User: The target is a stress-response A/B barrel domain-containing protein from Micrococcales. The site is mostly helical, with greasy side chains lying among acidic and basic ones. How can a nanobody cover the greasy parts while still satisfying the charges?

Target sequence: MAVFRFVPEFTSEQREHWMRLLRRLPEQIPELRGLSVGTDVLGGPASHEMAIVADFDDLEGLDAYNRHPAHQEVLRISGPVKASLATVDFEIPGES

Starting nanobody: EVQLVESGGGLVQAGGSLRLSCVASGITEELEYMAWYRQPPGNERDWVATISKFEINYADSVKGRFTVSRDNAKNTLYLQMNSLEPEDTATYYCWDFDYNIWGQGTLVTVSS

Modelled complex:
Amino acid sequence: MAVFRFVPEFTSEQREHWMRLLRRLPEQIPELRGLSVGTDVLGGPASHEMAIVADFDDLEGLDAYNRHPAHQEVLRISGPVKASLATVDFEIPGES
Amino acid sequence: EVQLVESGGGLVQAGGSLRLSCVASGITEELEYMAWYRQPPGNERDWVATISKFEINYADSVKGRFTVSRDNAKNTLYLQMNSLEPEDTATYYCWDFDYNIWGQGTLVTVSS
């Protein structure tokens, strides 16, 4: 799970392009079982702008996702324009 | 079936220039997001450059020396490599994001 804030220079057109690439990842990466991408709907003082939730069978699948060229390209776009990133990687009981 | 075919590799002296081509076939639409990678002998495949509608990015080791471009009418991706160094010796691969496919590679050897 990851949550993002972006610098103002990241335009809405660039953000839509980045989201399109993200949503293609499940088709590229067999180990990526599910991907949810969403924009924050509350806008509170603690809110970030976007979240990604990615699902895997195990840590091997997570590692394959992290090393995959398609995921690396997504990181190359977001890296220079992220103002804040927080992550949590956790196991879901009965699935892991 | 979508295929990528690299060409233009060869032997060149240090300080020389070479232009690689990657021709895409079997596609029905323009390829929006493509990249060059290279694999030095005995090493892992390294990212070189990326080109899309919104961005062109280079690895720090090649900035100012390499230029990526494309001709959408010919479905061809180019890599212009100038001021070549022996460390640039590698098999160069093109890659397409949306299809997640690689070409066969073209060998570039830079002699001192």
């Amino acid at each position: 799970m990851a949550v993002f804030r972006f610098v103002p220079e990241f335009t809405s057109e660039q953000r839509e392009h980045w989201m399109r690439l993200l949503r293609r990842l499940p088709e590229q990466i067999p180990e990526l079982r599910g991907l949810s991408v969403g924009t924050d709907v509350l806008g509170g003082p603690a809110s970030h702008e976007m979240a990604i939730v990615a699902d895997f069978d195990d840590l091997e699948g997570l590692d394959a996702y992290n090393r995959h060229p398609a995921h690396q390209e997504v990181l190359r776009i977001s890296g220079p324009v992220k103002a804040s990133l927080a992550t949590v990687d956790f196991e879901i009981p009965g699935e892991s | 079936e979508v295929q990528l075919v690299e060409s233009g590799g060869g032997l060149v002296q240090a300080g020389g220039s070479l232009r690689l081509s990657c021709v895409a076939s079997g596609i029905t639409e323009e390829l929006e997001y493509m990249a060059w990678y290279r694999q030095p002998p005995g090493n892992e495949r390294d990212w070189v450059a990326t080109i899309s509608k919104f961005e062109i990015n280079y690895a720090d080791s090649v900035k100012g020396r390499f230029t990526v471009s494309r001709d959408n009418a010919k479905n061809t991706l180019y890599l212009q490599m100038n001021s070549l160094e022996p460390e640039d010796t590698a098999t160069y691969y093109c890659w397409d994001f949306d299809y997640n496919i690689w070409g066969q590679g073209t060998l570039v050897t830079v002699s001192s």

Reply: That depends on the size, shape and polarity of each side chain. All structures and binding effects here are predictions from modeling, not measurements. Numbering runs sequentially along each chain rather than by an antibody scheme.

User: The binder's Trp95, in CDR3, rests against the target's Pro69, Ala70 and Glu73. How does the W95D variant compare with the starting design?

Reply: It is predicted to bind more weakly, and no reliable binding mode emerges. Aspartate probably leaves the proline and alanine uncovered while bringing negative charge near the target's Glu73. The start remains the working design.

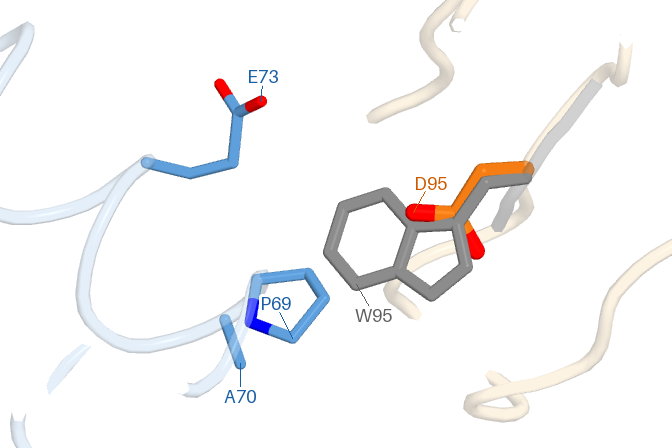
W95D is overlaid on the earlier pose by target Pro69, Ala70 and Glu73, with the old side chain gray, the new one orange and target residues blue. In every panel, a dashed line is a polar contact in that particular model; some don't hold up in repeat predictions, and the text doesn't count them.

User: In CDR2, the binder's Thr50 touches the target's Glu73 and hydrogen-bonds to it. Does T50G help, hurt or do nothing?

Reply: It hurts predicted binding and is dropped. The complex becomes uncertain, plausibly because glycine has no hydroxyl to offer the carboxylate.

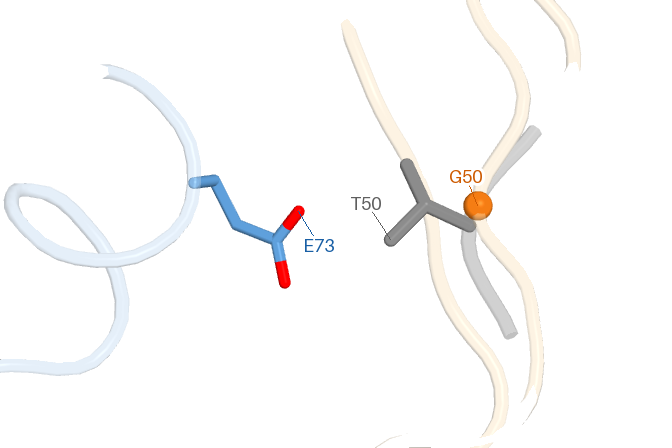
T50G is shown with target Glu73.

User: The binder's Phe97, in CDR3, nestles among the target's Leu21, Arg24, Leu25, Ala70 and Glu73, and its backbone hydrogen-bonds to Gln28. Hypothetically, would F97L leave the nanobody worse at gripping the target, or better?

Reply: Worse, by prediction, so Phe97 stays. The variant finds no dependable pose. Leucine is also hydrophobic, but likely cannot fill this space as a flat ring does.

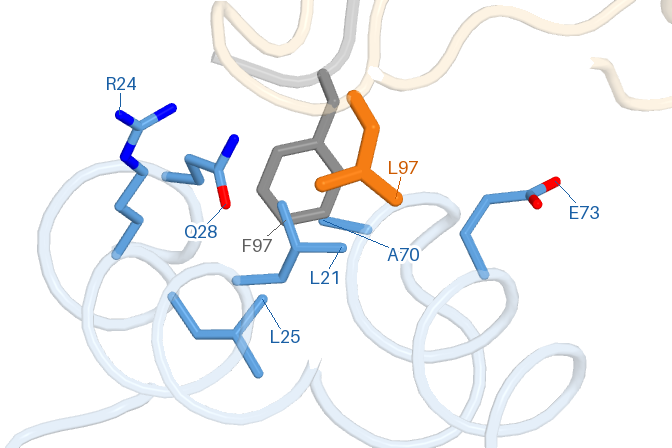
F97L is shown among target Leu21, Arg24, Leu25, Gln28, Ala70 and Glu73.

User: The binder's Glu32, in CDR1, forms a salt bridge with the target's Arg20. Is E32D an upgrade or a downgrade?

Reply: A predicted upgrade, and it enters the working design. Asp32 keeps the salt bridge and now also touches and hydrogen-bonds to the target's His17, although the binder's Thr50 loses its packing against Glu73. The shorter side chain seems to place the same charge where it can serve both partners.

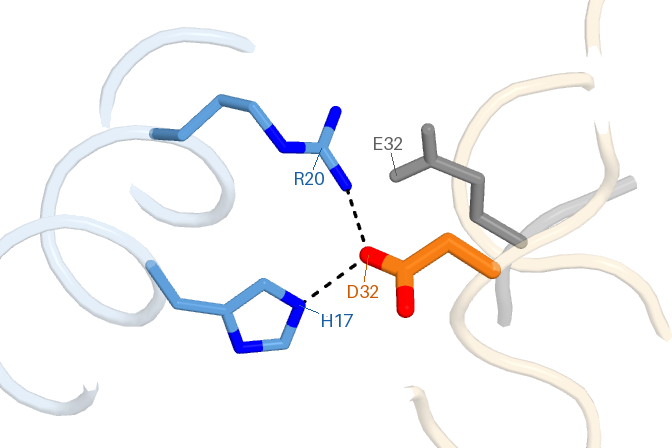
E32D is shown with target His17 and Arg20.

User: Next door, the binder's Tyr33 lies against the target's Leu21, Glu73 and Ile77, hydrogen-bonding to both the side chain and backbone of Glu73. Is Y33V a gain or a loss?

Reply: Seemingly a large gain in computed binding, and it is carried forward. Val33 touches only the target's Leu21. The binder's Thr50 regains its packing on Glu73, while its Tyr37 loses a hydrogen bond to that residue. These contacts do not explain the gain, though a compact side chain may let the surfaces settle together better.

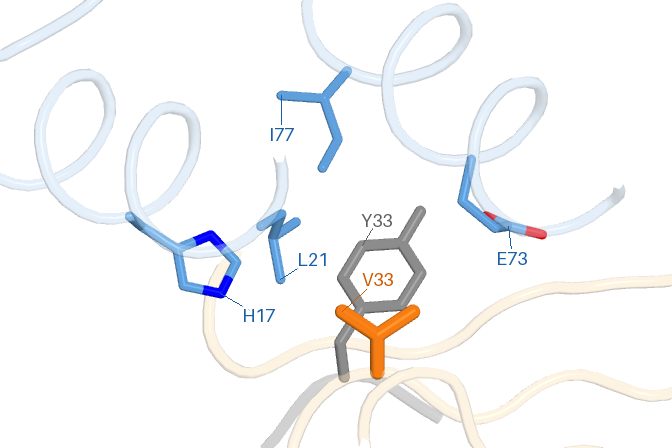
Y33V is shown with target His17, Leu21, Glu73 and Ile77.

User: The binder's Asp32 engages the target's His17 and Arg20. Should I prioritize D32N?

Reply: No, predicted binding falls sharply. Asn32 makes no lasting contact, the pose shifts, and the binder's Asp98 also loses its salt bridge to Arg20. Since asparagine is nearly the same size as aspartate, the missing charge is the likely cause.

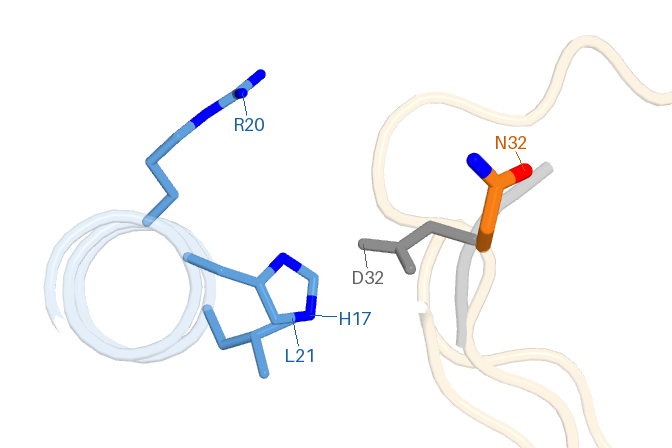
D32N is shown with target His17, Arg20 and Leu21.

User: The binder's Phe97 now contacts the target's Leu21, Leu25, Gln28, Ala70, Glu73 and Val74. Its CDR3 neighbor Asn100 rests on the target's Gln28 and hydrogen-bonds to that residue's backbone. How does F97Y with N100K compare with the working design?

Reply: It is expected to bind far more weakly, with no convincing pose, and neither replacement is kept. Tyrosine may push a hydroxyl into greasy surroundings, and lysine may be too long for the backbone bond, but the pair does not separate those effects.

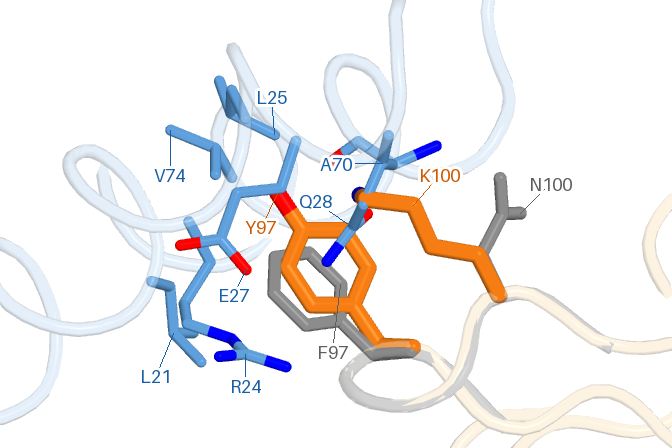
F97Y and N100K are overlaid on the earlier pose near target Leu21, Arg24, Leu25, Gln28, Ala70 and Val74.

User: The binder's Ala35, in CDR1, only grazes the target's Glu73. How do you rate A35Y?

Reply: It hurts badly in the prediction, so Ala35 stays. No trustworthy complex forms. There is probably too little room for a ring between the two proteins here.

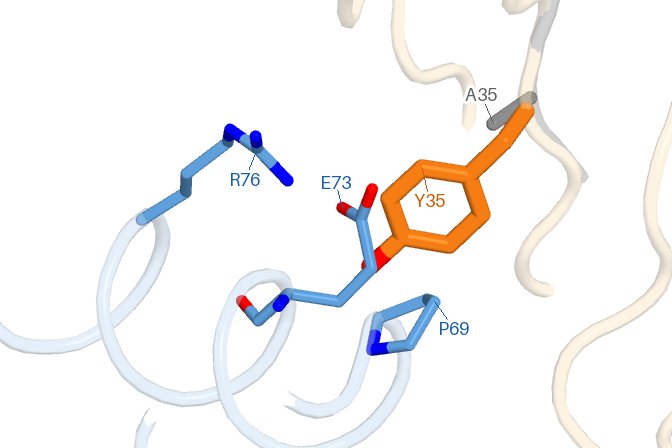
A35Y is overlaid on the earlier pose by target Pro69, Glu73 and Arg76.

User: Suppose N100Q alone replaces the binder's Asn100, with its hydrogen bond to the backbone of the target's Gln28. Better or worse?

Reply: Predicted binding is much worse, and the replacement is set aside. The binder's placement becomes unreliable. Glutamine keeps the amide but adds a methylene, which suggests that the bond needs asparagine's exact reach.

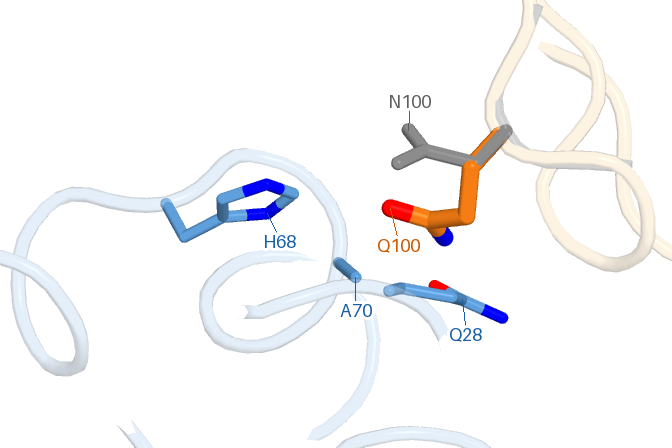
N100Q is overlaid on the earlier pose by target Gln28, His68 and Ala70.

User: The binder's Thr50 bonds to the target's Glu73, and its Phe97 sits against the patch around Leu21, Leu25 and Val74. Is T50G with F97W an upgrade or a downgrade?

Reply: A steep predicted downgrade, without a credible pose, so the working design stands. Tryptophan may overfill the space, but T50G was already unfavorable alone, so the blame cannot be pinned on the larger ring.

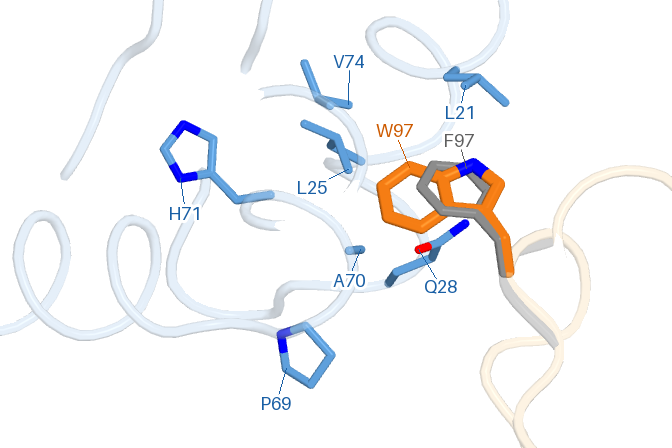
F97W is overlaid on the earlier pose among target Leu21, Leu25, Gln28, Ala70 and Val74.

User: The binder's Asp98, in CDR3, forms salt bridges with the target's Arg20 and Arg24, and its backbone hydrogen-bonds to Arg24. Is D98Q a gain or a loss?

Reply: Seemingly a heavy loss in modeled binding, so Asp98 stays. Gln98 still touches and hydrogen-bonds to Arg24, but the salt bridges vanish, as does the one from the binder's Asp32 to Arg20. The aspartates appear to support each other in holding the target's arginines.

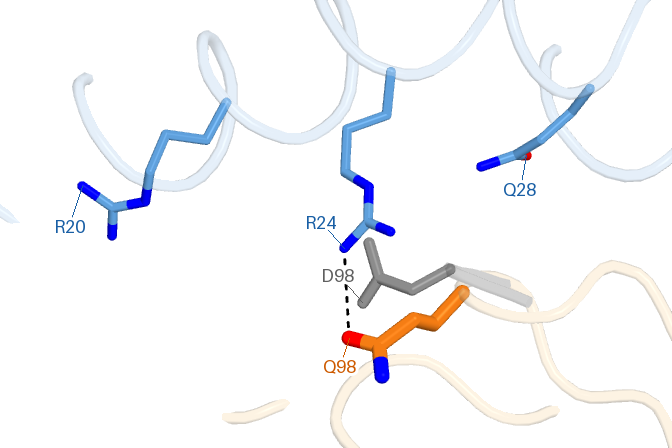
D98Q is shown with target Arg20, Arg24 and Gln28.

User: The binder's Trp95 still covers the target's Pro69, Ala70 and Glu73. Is W95M worth prioritizing?

Reply: No, expected binding drops a long way and the pose is left in doubt. With both aspartate and the greasy methionine faring poorly, this spot probably needs tryptophan's broad, rigid face.

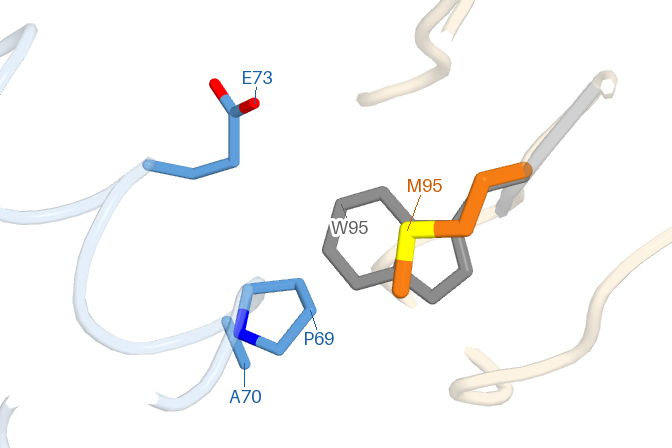
W95M is overlaid on the earlier pose by target Pro69, Ala70 and Glu73.

User: In CDR2, the binder's Thr50 packs and bonds with the target's Glu73, while its Ser52 just brushes the target's His17. How does T50S with S52H compare with the working design?

Reply: It is predicted to bind more tightly, and both replacements join the working design. Ser50 keeps the hydrogen bond to Glu73, and His52 lies against the target's His17 and Ile77. The binder's Val33 now reaches Glu73 and its Lys53 forms a salt bridge with the target's Glu13, though Phe97 loses touch with Val74. Filling a gap while retaining the hydroxyl may explain the gain, but neither replacement can be credited alone.

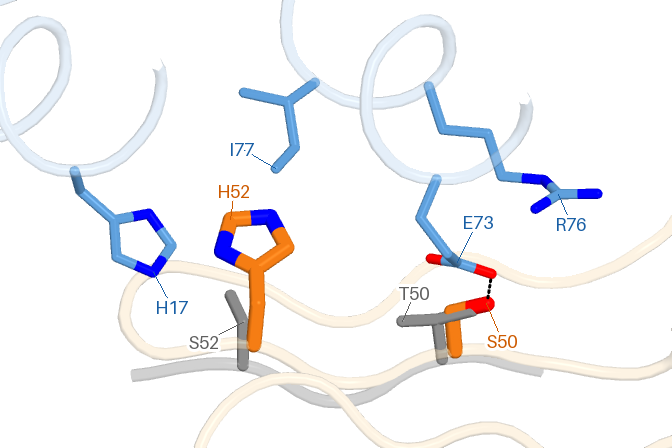
T50S and S52H are shown with target His17, Glu73, Arg76 and Ile77.

User: The binder's Asp32 still pairs with the target's His17 and Arg20. Does D32Y help or hurt?

Reply: It hurts predicted binding and is not kept. Tyr32 finds no stable partner, the binder's His52 comes away from His17, and its Asp98 loses the bridge to Arg20. As with asparagine, removing the charge seems to loosen the surrounding contacts.

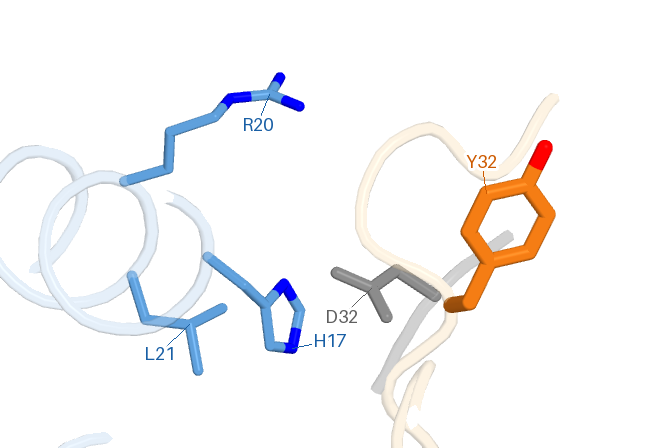
D32Y is shown with target His17, Arg20 and Leu21.

User: The binder's His52 touches the target's His17 and Ile77, and Phe54, also in CDR2, lies along the target's Glu13, Gln14 and His17. Would H52K with F54A be better or worse?

Reply: Far worse in the prediction, with no well-defined complex, so both are dropped. Losing the rings probably strips packing from around the target's His17, though each replacement's share is unknown.

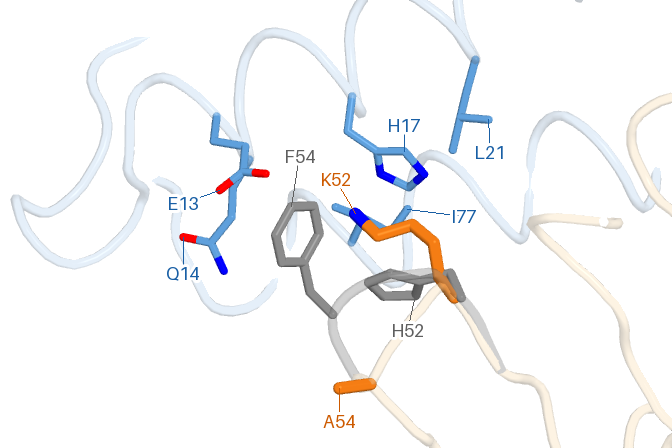
H52K and F54A are overlaid on the earlier pose by target Glu13, Gln14, His17, Leu21 and Ile77.

User: With the binder's His52 and Phe54 still making those contacts, is H52V with F54K an upgrade or a downgrade?

Reply: A large predicted downgrade, leaving the working design unchanged. Val52 touches only the target's Ile77, and Lys54 holds on to nothing. The binder's Asp32 loses His17 and Arg20, and its Lys53 ends up near the like-charged Arg20. A hydrogen bond gained between the binder's Asn100 and the target's His68 does not compensate. Again, the rings together seem to keep this edge seated.

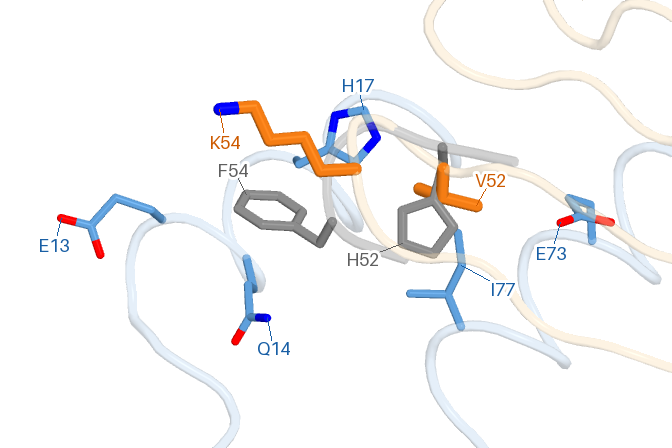
H52V and F54K are shown with target Glu13, Gln14, His17, Glu73 and Ile77.

User: Which design is best overall?

Reply: The one carrying E32D, Y33V, T50S and S52H. It is predicted to bind far better than the start, with a confidently modeled interface.

Final nanobody: EVQLVESGGGLVQAGGSLRLSCVASGITEELDVMAWYRQPPGNERDWVASIHKFEINYADSVKGRFTVSRDNAKNTLYLQMNSLEPEDTATYYCWDFDYNIWGQGTLVTVSS

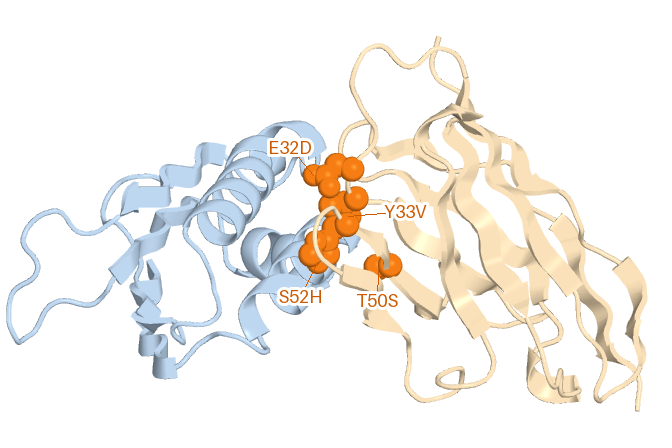
The final complex is shown with the target pale blue, the binder pale orange and the side chains that differ from the start as orange spheres.

User: What does this target want from a binder?

Reply: The predictions favor aspartates at binder positions 32 and 98, facing the target's Arg20 and Arg24, beside an aromatic core: Trp95 over the target's Pro69 and Ala70, and Phe97 against its Leu21 and Leu25. They favor a short amide at binder position 100 for the target's Gln28 backbone, and a small hydroxyl side chain at 50 for its Glu73. Binder positions 33 and 35 do better small, while rings at 52 and 54 appear to suit the target's His17, although those were changed only in pairs.

They argue against neutralizing either aspartate, replacing the core rings with non-aromatic side chains, lengthening Asn100, removing the hydroxyl at 50, or putting tyrosine at 33 or 35.